# Side-chain replacements in a minibinder against an antitoxin VbhA domain-containing protein

The target was an antitoxin VbhA domain-containing protein from Zetaproteobacteria.

Target sequence: MSHSEKTTYANADQWRAAAMARSLTIPAEISEQRQQAAACHNIQEGVTDSDTLLDQQLYIRGKMELDEYQEYLLFKHGQAG

Starting minibinder sequence: MSKKEKAEKKLKKLKKVFKKKLKKNKLSKSFINEFALVFPLYIISMADSVEEWIEKFANLDEDDLKKFAEDFADEVIKRLEEYKKKR

Folding the sequences together gives this model.
């Protein structure tokens, strides 16, 4: 059932923590594909900071799918300006 | 060059186009670094397999891909501004 309302989080840290606690899993093959794409991106862009790497795990581990991951990033960066 | 290498090269170019558009619109480095990963993931998710993605992407016209990347960036900018207005 689609939701007419979103779960409200006070901040991005709460959203990330809640998502990481989900028992959701995805096939290991899919998770590995996501990890490879993220690793390639990180090498190309010089991404090394732990906060960004932790965000990526939300999608890599299947705790968020791509639509939710986009909303999370927009919320995170939109709430602080 | 193999089809895989061509597709990867095109994806790298498109990510640069996407990032350039965000930088011109003065989005933060932190946002750009995080959201720039979304773009290639989104493109990959549009295919049923990595092999299908490689075949389709290797054959697409670069001008069409550039426009797609710029349009995607414009949509991201719009959505971010909407989030800022709603806080």
């Amino acid at each position: 059932m689609s939701h007419s309302e979103k779960t409200t989080y006070a901040n991005a840290d709460q959203w990330r923590a809640a998502a990481m606690a989900r028992s959701l899993t995805i096939p290991a093959e899919i998770s590995e594909q996501r990890q490879q794409a993220a690793a390639c991106h990180n090498i190309q862009e010089g991404v090394t900071d732990s906060d960004t790497l932790l965000d990526q795990q939300l999608y890599i581990r299947g705790k968020m799918e791509l639509d939710e991951y986009q909303e999370y990033l927009l919320f995170k960066h939109g709430q602080a300006g | 060059m193999s089809k895989k290498e061509k597709a990867e090269k095109k994806l790298k170019k498109l990510k640069k186009v996407f990032k350039k558009k965000l930088k011109k619109n003065k989005l933060s480095k932190s946002f750009i670094n995080e959201f720039a990963l979304v773009f290639p993931l989104y493109i990959i998710s549009m295919a049923d397999s990595v092999e299908e993605w490689i075949e389709k992407f290797a054959n697409l016209d670069e001008d069409d891909l550039k426009k797609f990347a710029e349009d995607f960036a414009d949509e991201v900018i719009k959505r971010l501004e909407e989030y800022k207005k709603k806080r």

All structures and changes in binding described here were predicted by computation, and none was measured.

## 1. Mutant K19L

Replacing binder K19 with leucine had a neutral predicted effect, and the starting design was kept. In the binder's first helix, the lysine had formed a salt bridge with target E45, whereas leucine made no lasting contact. This ion pair therefore appeared dispensable.

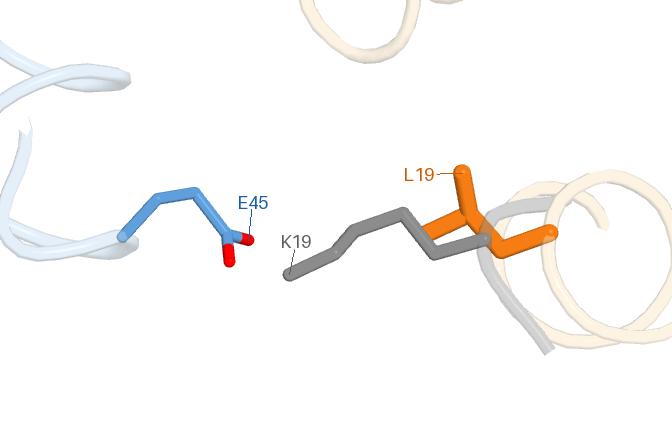
K19L beside target E45, with the old side chain in gray, the new one in orange and target residues in blue. In every panel, a dashed line is a polar contact in that particular model; some don't hold up in repeat predictions, and the text doesn't count them.

## 2. Mutant N33Q/E34R

Together, N33Q and E34R in the second helix scored below the starting design and were dropped. Q33 exchanged a backbone hydrogen bond with target H41 for one with target E45, and lay against target V47.

Binder E34 had sat near the target's acidic D51 and D55, but had also formed a salt bridge with K76 and a hydrogen bond with H77. Arginine paired with target D49 and D51, lost the K76 and H77 bonds, and put a positive charge beside K76. That exchange may have been unfavorable, although the replacements were not separated.

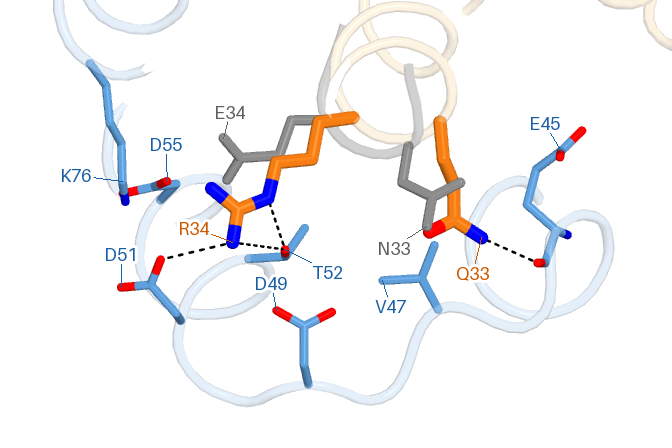
N33Q and E34R with target E45, V47, D49, D51, T52, D55 and K76.

## 3. Mutant E34R/L41D

Combining E34R with L41D was expected to reduce affinity, so the starting design was retained. R34 formed salt bridges with target D51 and D55, but again faced K76 and lacked the H77 bond. Binder L41 had rested against target Y59 and L66; aspartate hydrogen-bonded to Y59 but brought a charge next to nonpolar L66. Binder K15 also lost its bonds to target H41, Q44 and E45. Either replacement could have been responsible.

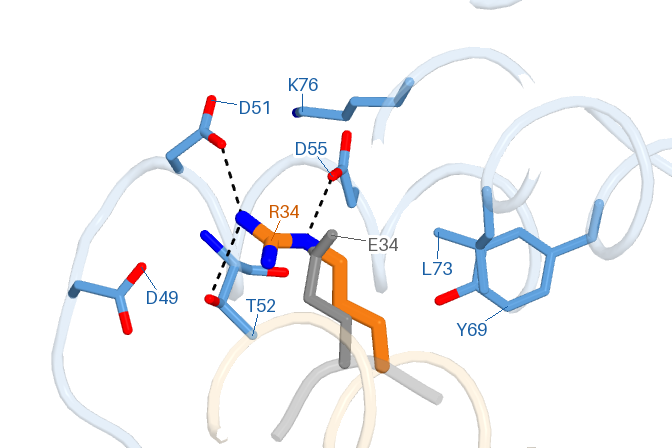
E34R with target D49, D51, T52, D55, Y69, L73 and K76.

## 4. Mutant R87H

R87H scored level with the starting design and was not adopted. The binder's terminal arginine had hydrogen-bonded to the backbone of target Q79. The shorter histidine found no stable partner, and binder L80 lost contact with target H77. A bond from a presumably mobile chain end seemed to add little.

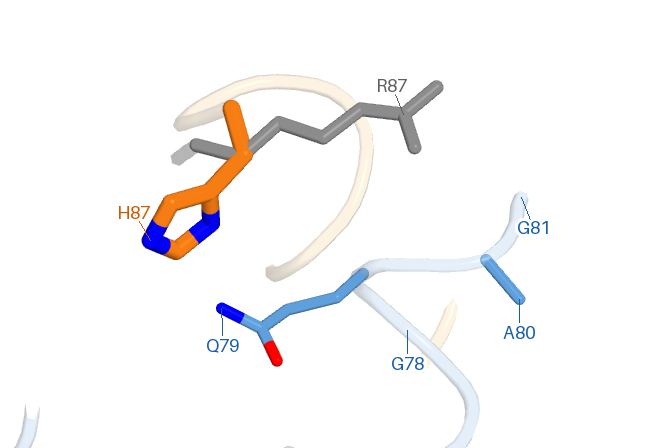
R87H near target G78, Q79, A80 and G81.

## 5. Mutant Y42T

Y42T came out ahead in the prediction and became the best design so far. In the second helix, tyrosine had leaned against target L66, while the smaller threonine only grazed L66 and Q70. The contacts did not explain the gain, though the ring may have been too bulky for this site.

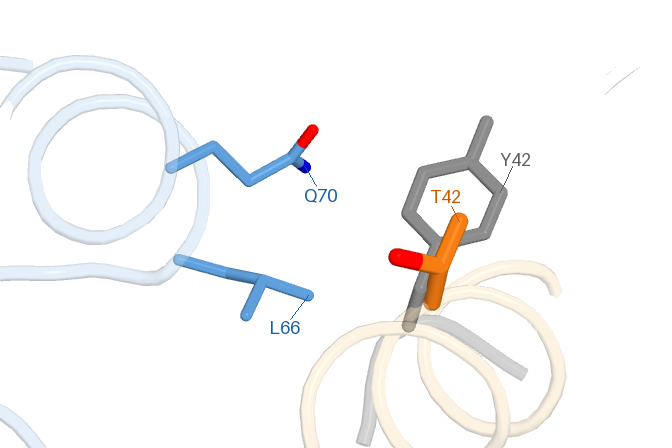
Y42T beside target L66 and Q70.

## 6. Mutant E34Y

E34Y scored far below the best design so far and was discarded. Tyrosine kept contact with target T52 and L73 and hydrogen-bonded to T52, but the salt bridge to K76 and the hydrogen bond to H77 disappeared. Binder K19 also slipped away from target E45. As a lone replacement, E34Y suggested that the carboxylate's bonds outweighed any repulsion from target D51 and D55.

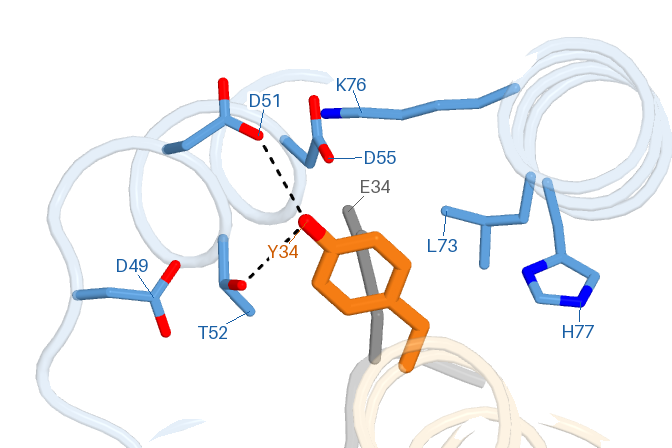
E34Y among target D49, D51, T52, D55, L73, K76 and H77.

## 7. Mutant N33A/E34L

The predicted effect of N33A with E34L was strongly negative, and neither was retained. Binder N33 had been only lightly in contact with target H41 and V47, whereas E34 had bonded to target K76 and H77. The mutant could not be placed reliably on the target, so its contacts were unknown. Leucine cannot make the glutamate's polar bonds, a plausible cause, but N33A may have contributed.

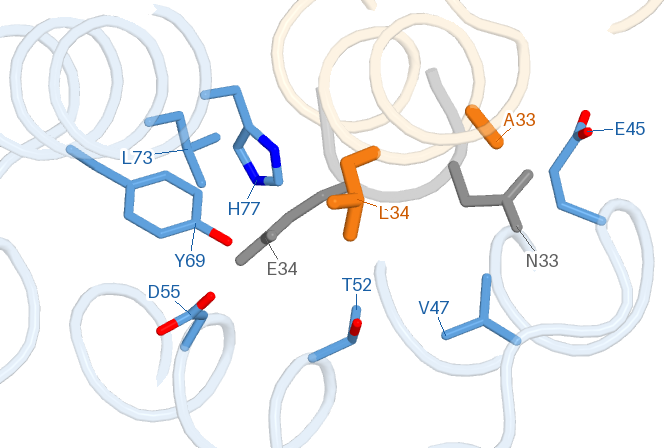
N33A and E34L with target E45, V47, T52, D55, Y69, L73 and H77.

## 8. Mutant K15D/E34N

K15D with E34N was far inferior by the score to the best design so far and was set aside. Binder K15 had hydrogen-bonded to target H41 and Q44 and paired with E45; the short, acidic aspartate kept none of these contacts. N34 hydrogen-bonded to target D55 and touched L73, but no longer engaged K76 or H77. Binder L41 also left target L66. The loss could not be assigned to one replacement, but it matched the other results at position 34.

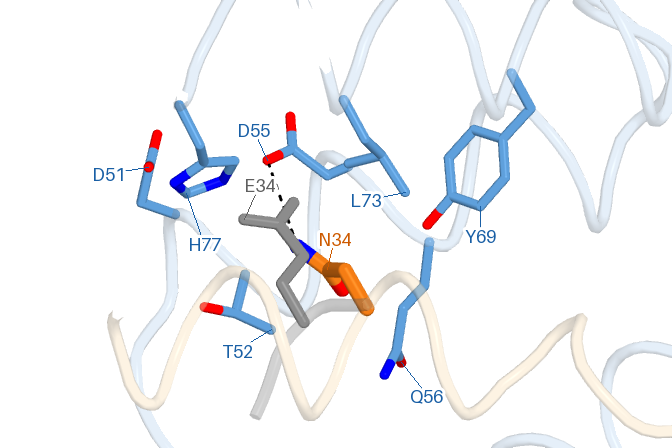
E34N with target D51, T52, D55, Q56, Y69, L73 and H77.

## 9. Mutant F35K/V38I

F35K and V38I together were expected to reduce affinity sharply and were not carried forward. Binder F35 had covered target Q70, L73 and L74. Lysine hydrogen-bonded to Q70 and still lay along both leucines, but a flexible, charged chain probably suited them less than an aromatic ring. At binder position 38, isoleucine contacted target L66 and Q70 in place of Y69 and Q70. The separate effects remained unresolved.

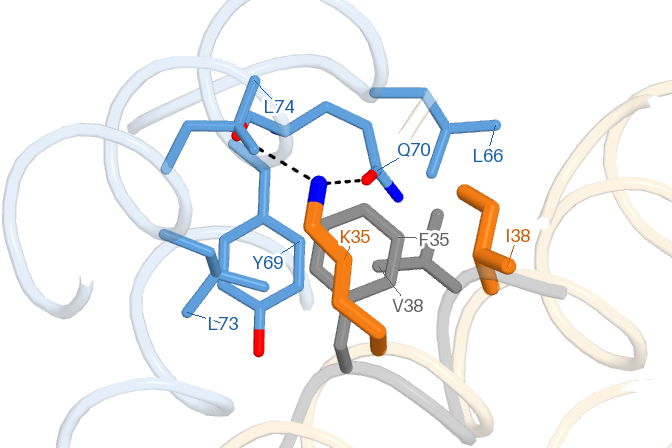
F35K and V38I against target L66, Y69, Q70, L73 and L74.

## 10. Mutant A36L/V38F

The A36L/V38F mutant came out behind the best design so far in the prediction and was dropped. Binder A36 had brushed target H41, and leucine gained no persistent contact. F38 reached target Y59 and kept Y69 but left Q70, which now hydrogen-bonded to binder T42. Binder K15 lost its bonds to target H41, Q44 and E45. The larger ring may have shifted the binder, although A36L could not be excluded as a cause.

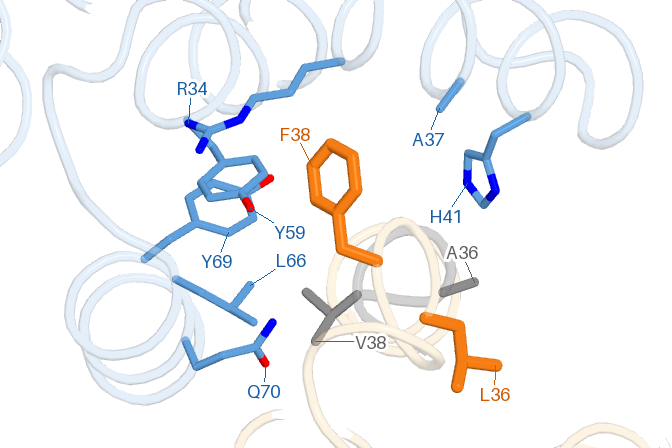
A36L and V38F with target R34, A37, H41, Y59, L66, Y69 and Q70.

## 11. Mutant A36Q

A36Q was expected to enhance affinity and joined Y42T in the best design so far. Where alanine had hardly reached target H41, glutamine lay against both H41 and E45. Binder N33 gained a hydrogen bond to target D49, while binder K19 lost close contact with E45. A longer side chain with a polar end plausibly suited this polar patch.

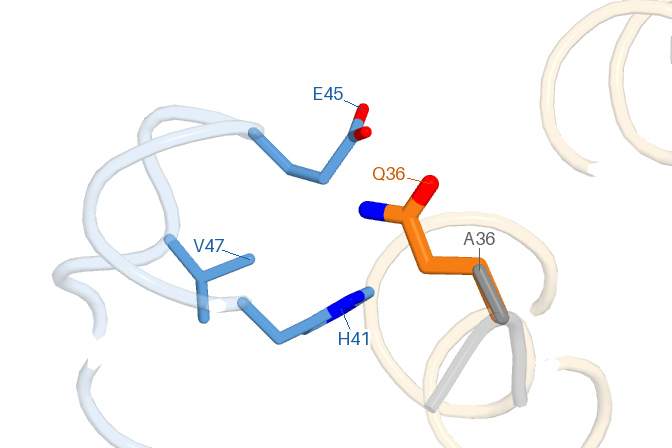
A36Q beside target H41, E45 and V47.

## 12. Mutant V50F/R79K

V50F with R79K left predicted affinity essentially unchanged, and neither was kept. Binder position 50, in the third helix, had no regular contact with the target as either residue. In the fourth helix, K79 reproduced the arginine's salt bridge with target E71 and its contact with L74, suggesting that either basic residue could serve.

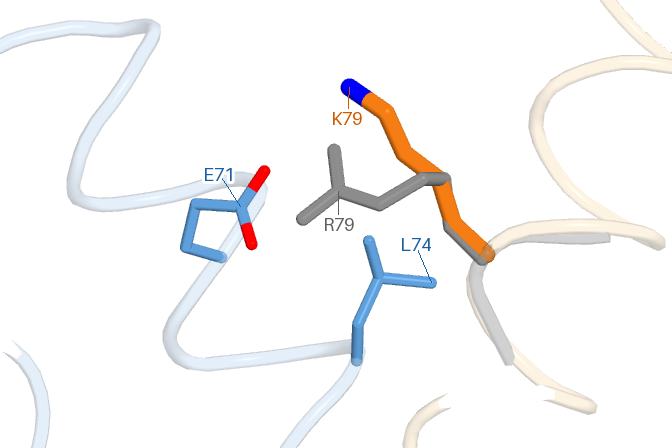
R79K with target E71 and L74.

## 13. Mutant V50F/D74K

V50F with D74K tied with the best design so far in the prediction and was not adopted. Neither binder position engaged the target before or after replacement, which probably explained why added bulk and a charge reversal made no evident difference.

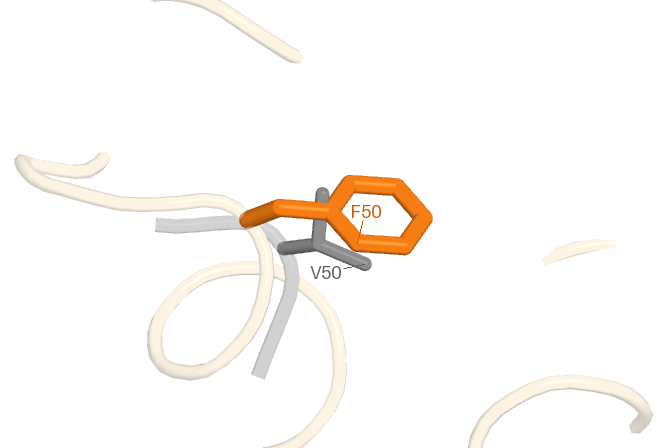
V50F, with no target residue near enough to be drawn.

## 14. Mutant Y83E

The predicted effect of Y83E was negligible, and the tyrosine was retained. Binder Y83, in the fourth helix, had hydrogen-bonded to target E71 and rested on L74 and F75. Glutamate preserved the nonpolar contacts but traded the bond for a like charge near E71. Binder R79 gained a hydrogen bond to target Q70, possibly compensating, while binder R87 left target Q79.

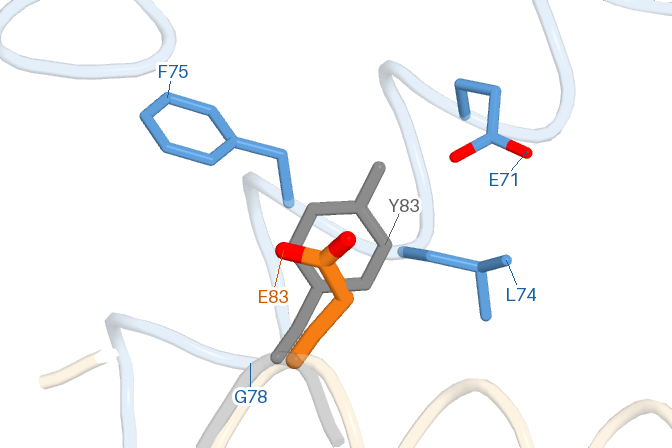
Y83E with target E71, L74, F75 and G78.

## 15. Mutant R87N

R87N scored on a par with the best design so far and was not taken further. Arginine had lain against target Q79 and G81, while asparagine merely skimmed G78, Q79 and A80. As with histidine, weakening this terminal contact carried no apparent cost.

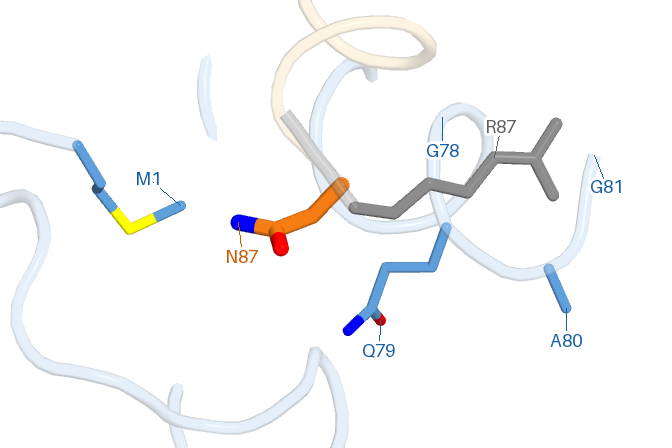
R87N near target M1, G78, Q79, A80 and G81.

## 16. Mutant P40L/V76M

P40L with V76M was superior by the score, and both entered the best design so far. Binder V76 had only just reached target L74, whereas the longer methionine settled against Q70. L40, like the proline before it, made only glancing contact around target H41, but removing a proline may have steadied the second helix.

Binder N33 exchanged its bond to target D49 for a backbone hydrogen bond with H41 and contact with V47. Binder E34 was no longer close to target D51, and binder K15 lost its salt bridge with target E45. Neither replacement could be credited alone.

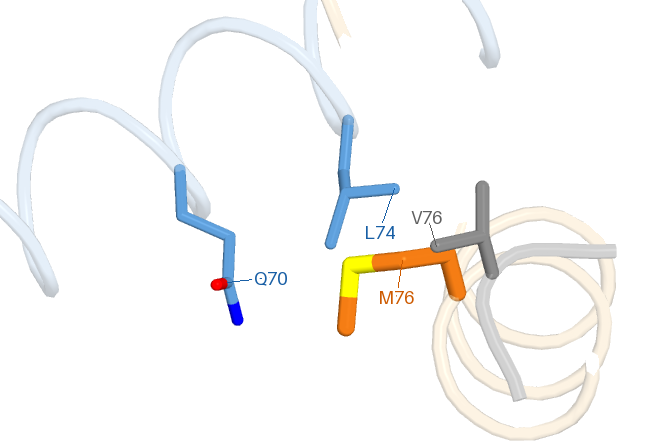
V76M beside target Q70 and L74.

## 17. Mutant Q36Y

Q36Y made no appreciable difference to predicted affinity, so glutamine stayed. In the best design so far, Q36 touched target H41 and E45 only lightly, and tyrosine made fuller contact with both. Binder K15 regained its salt bridge with E45 but lost its hydrogen bond to target Q44. The site apparently accepted either long, polar-tipped side chain.

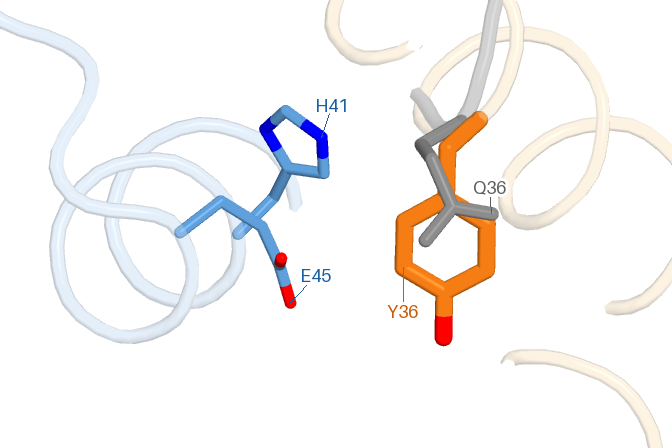
Q36Y beside target H41 and E45.

## Final design and what the predictions favored

The best design overall carried A36Q, P40L, Y42T and V76M. It scored far above the starting design, and its interface was predicted with confidence.

Final sequence: MSKKEKAEKKLKKLKKVFKKKLKKNKLSKSFINEFQLVFLLTIISMADSVEEWIEKFANLDEDDLKKFAEDFADEMIKRLEEYKKKR

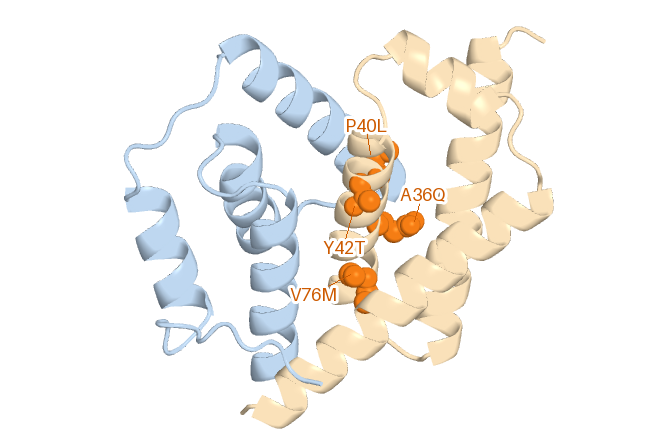
The final complex, with the target in pale blue, the binder in pale orange and side chains differing from the start as orange spheres.

The binder's second helix carried the core of the modelled interface, and the predictions most clearly favored glutamate at position 34, bonded to target K76 and H77. Every mutant lacking it scored lower, even when arginine paired with the neighboring acids. Around it, the favored designs kept nonpolar side chains: F31 and F35 over the target's L73, L74 and H77 surface, V38 against Y69 and Q70, and L41 against Y59 and L66. Binder L37, against target A38, H41 and Q56, and F31 were never varied. Charge at binder positions 35 or 41 and extra bulk at 38 were disfavored, though only in double mutants.

At the margins, the predictions favored threonine over tyrosine at binder position 42, glutamine or tyrosine at 36 facing target H41 and E45, and L40 together with M76, which reached target Q70. Lysine or arginine at binder position 79 suited target E71, while binder positions 19, 50, 74, 83 and 87 tolerated the replacements tried. Above all, the predictions argued against giving up the position 34 carboxylate or the nonpolar contacts around it for new polar bonds.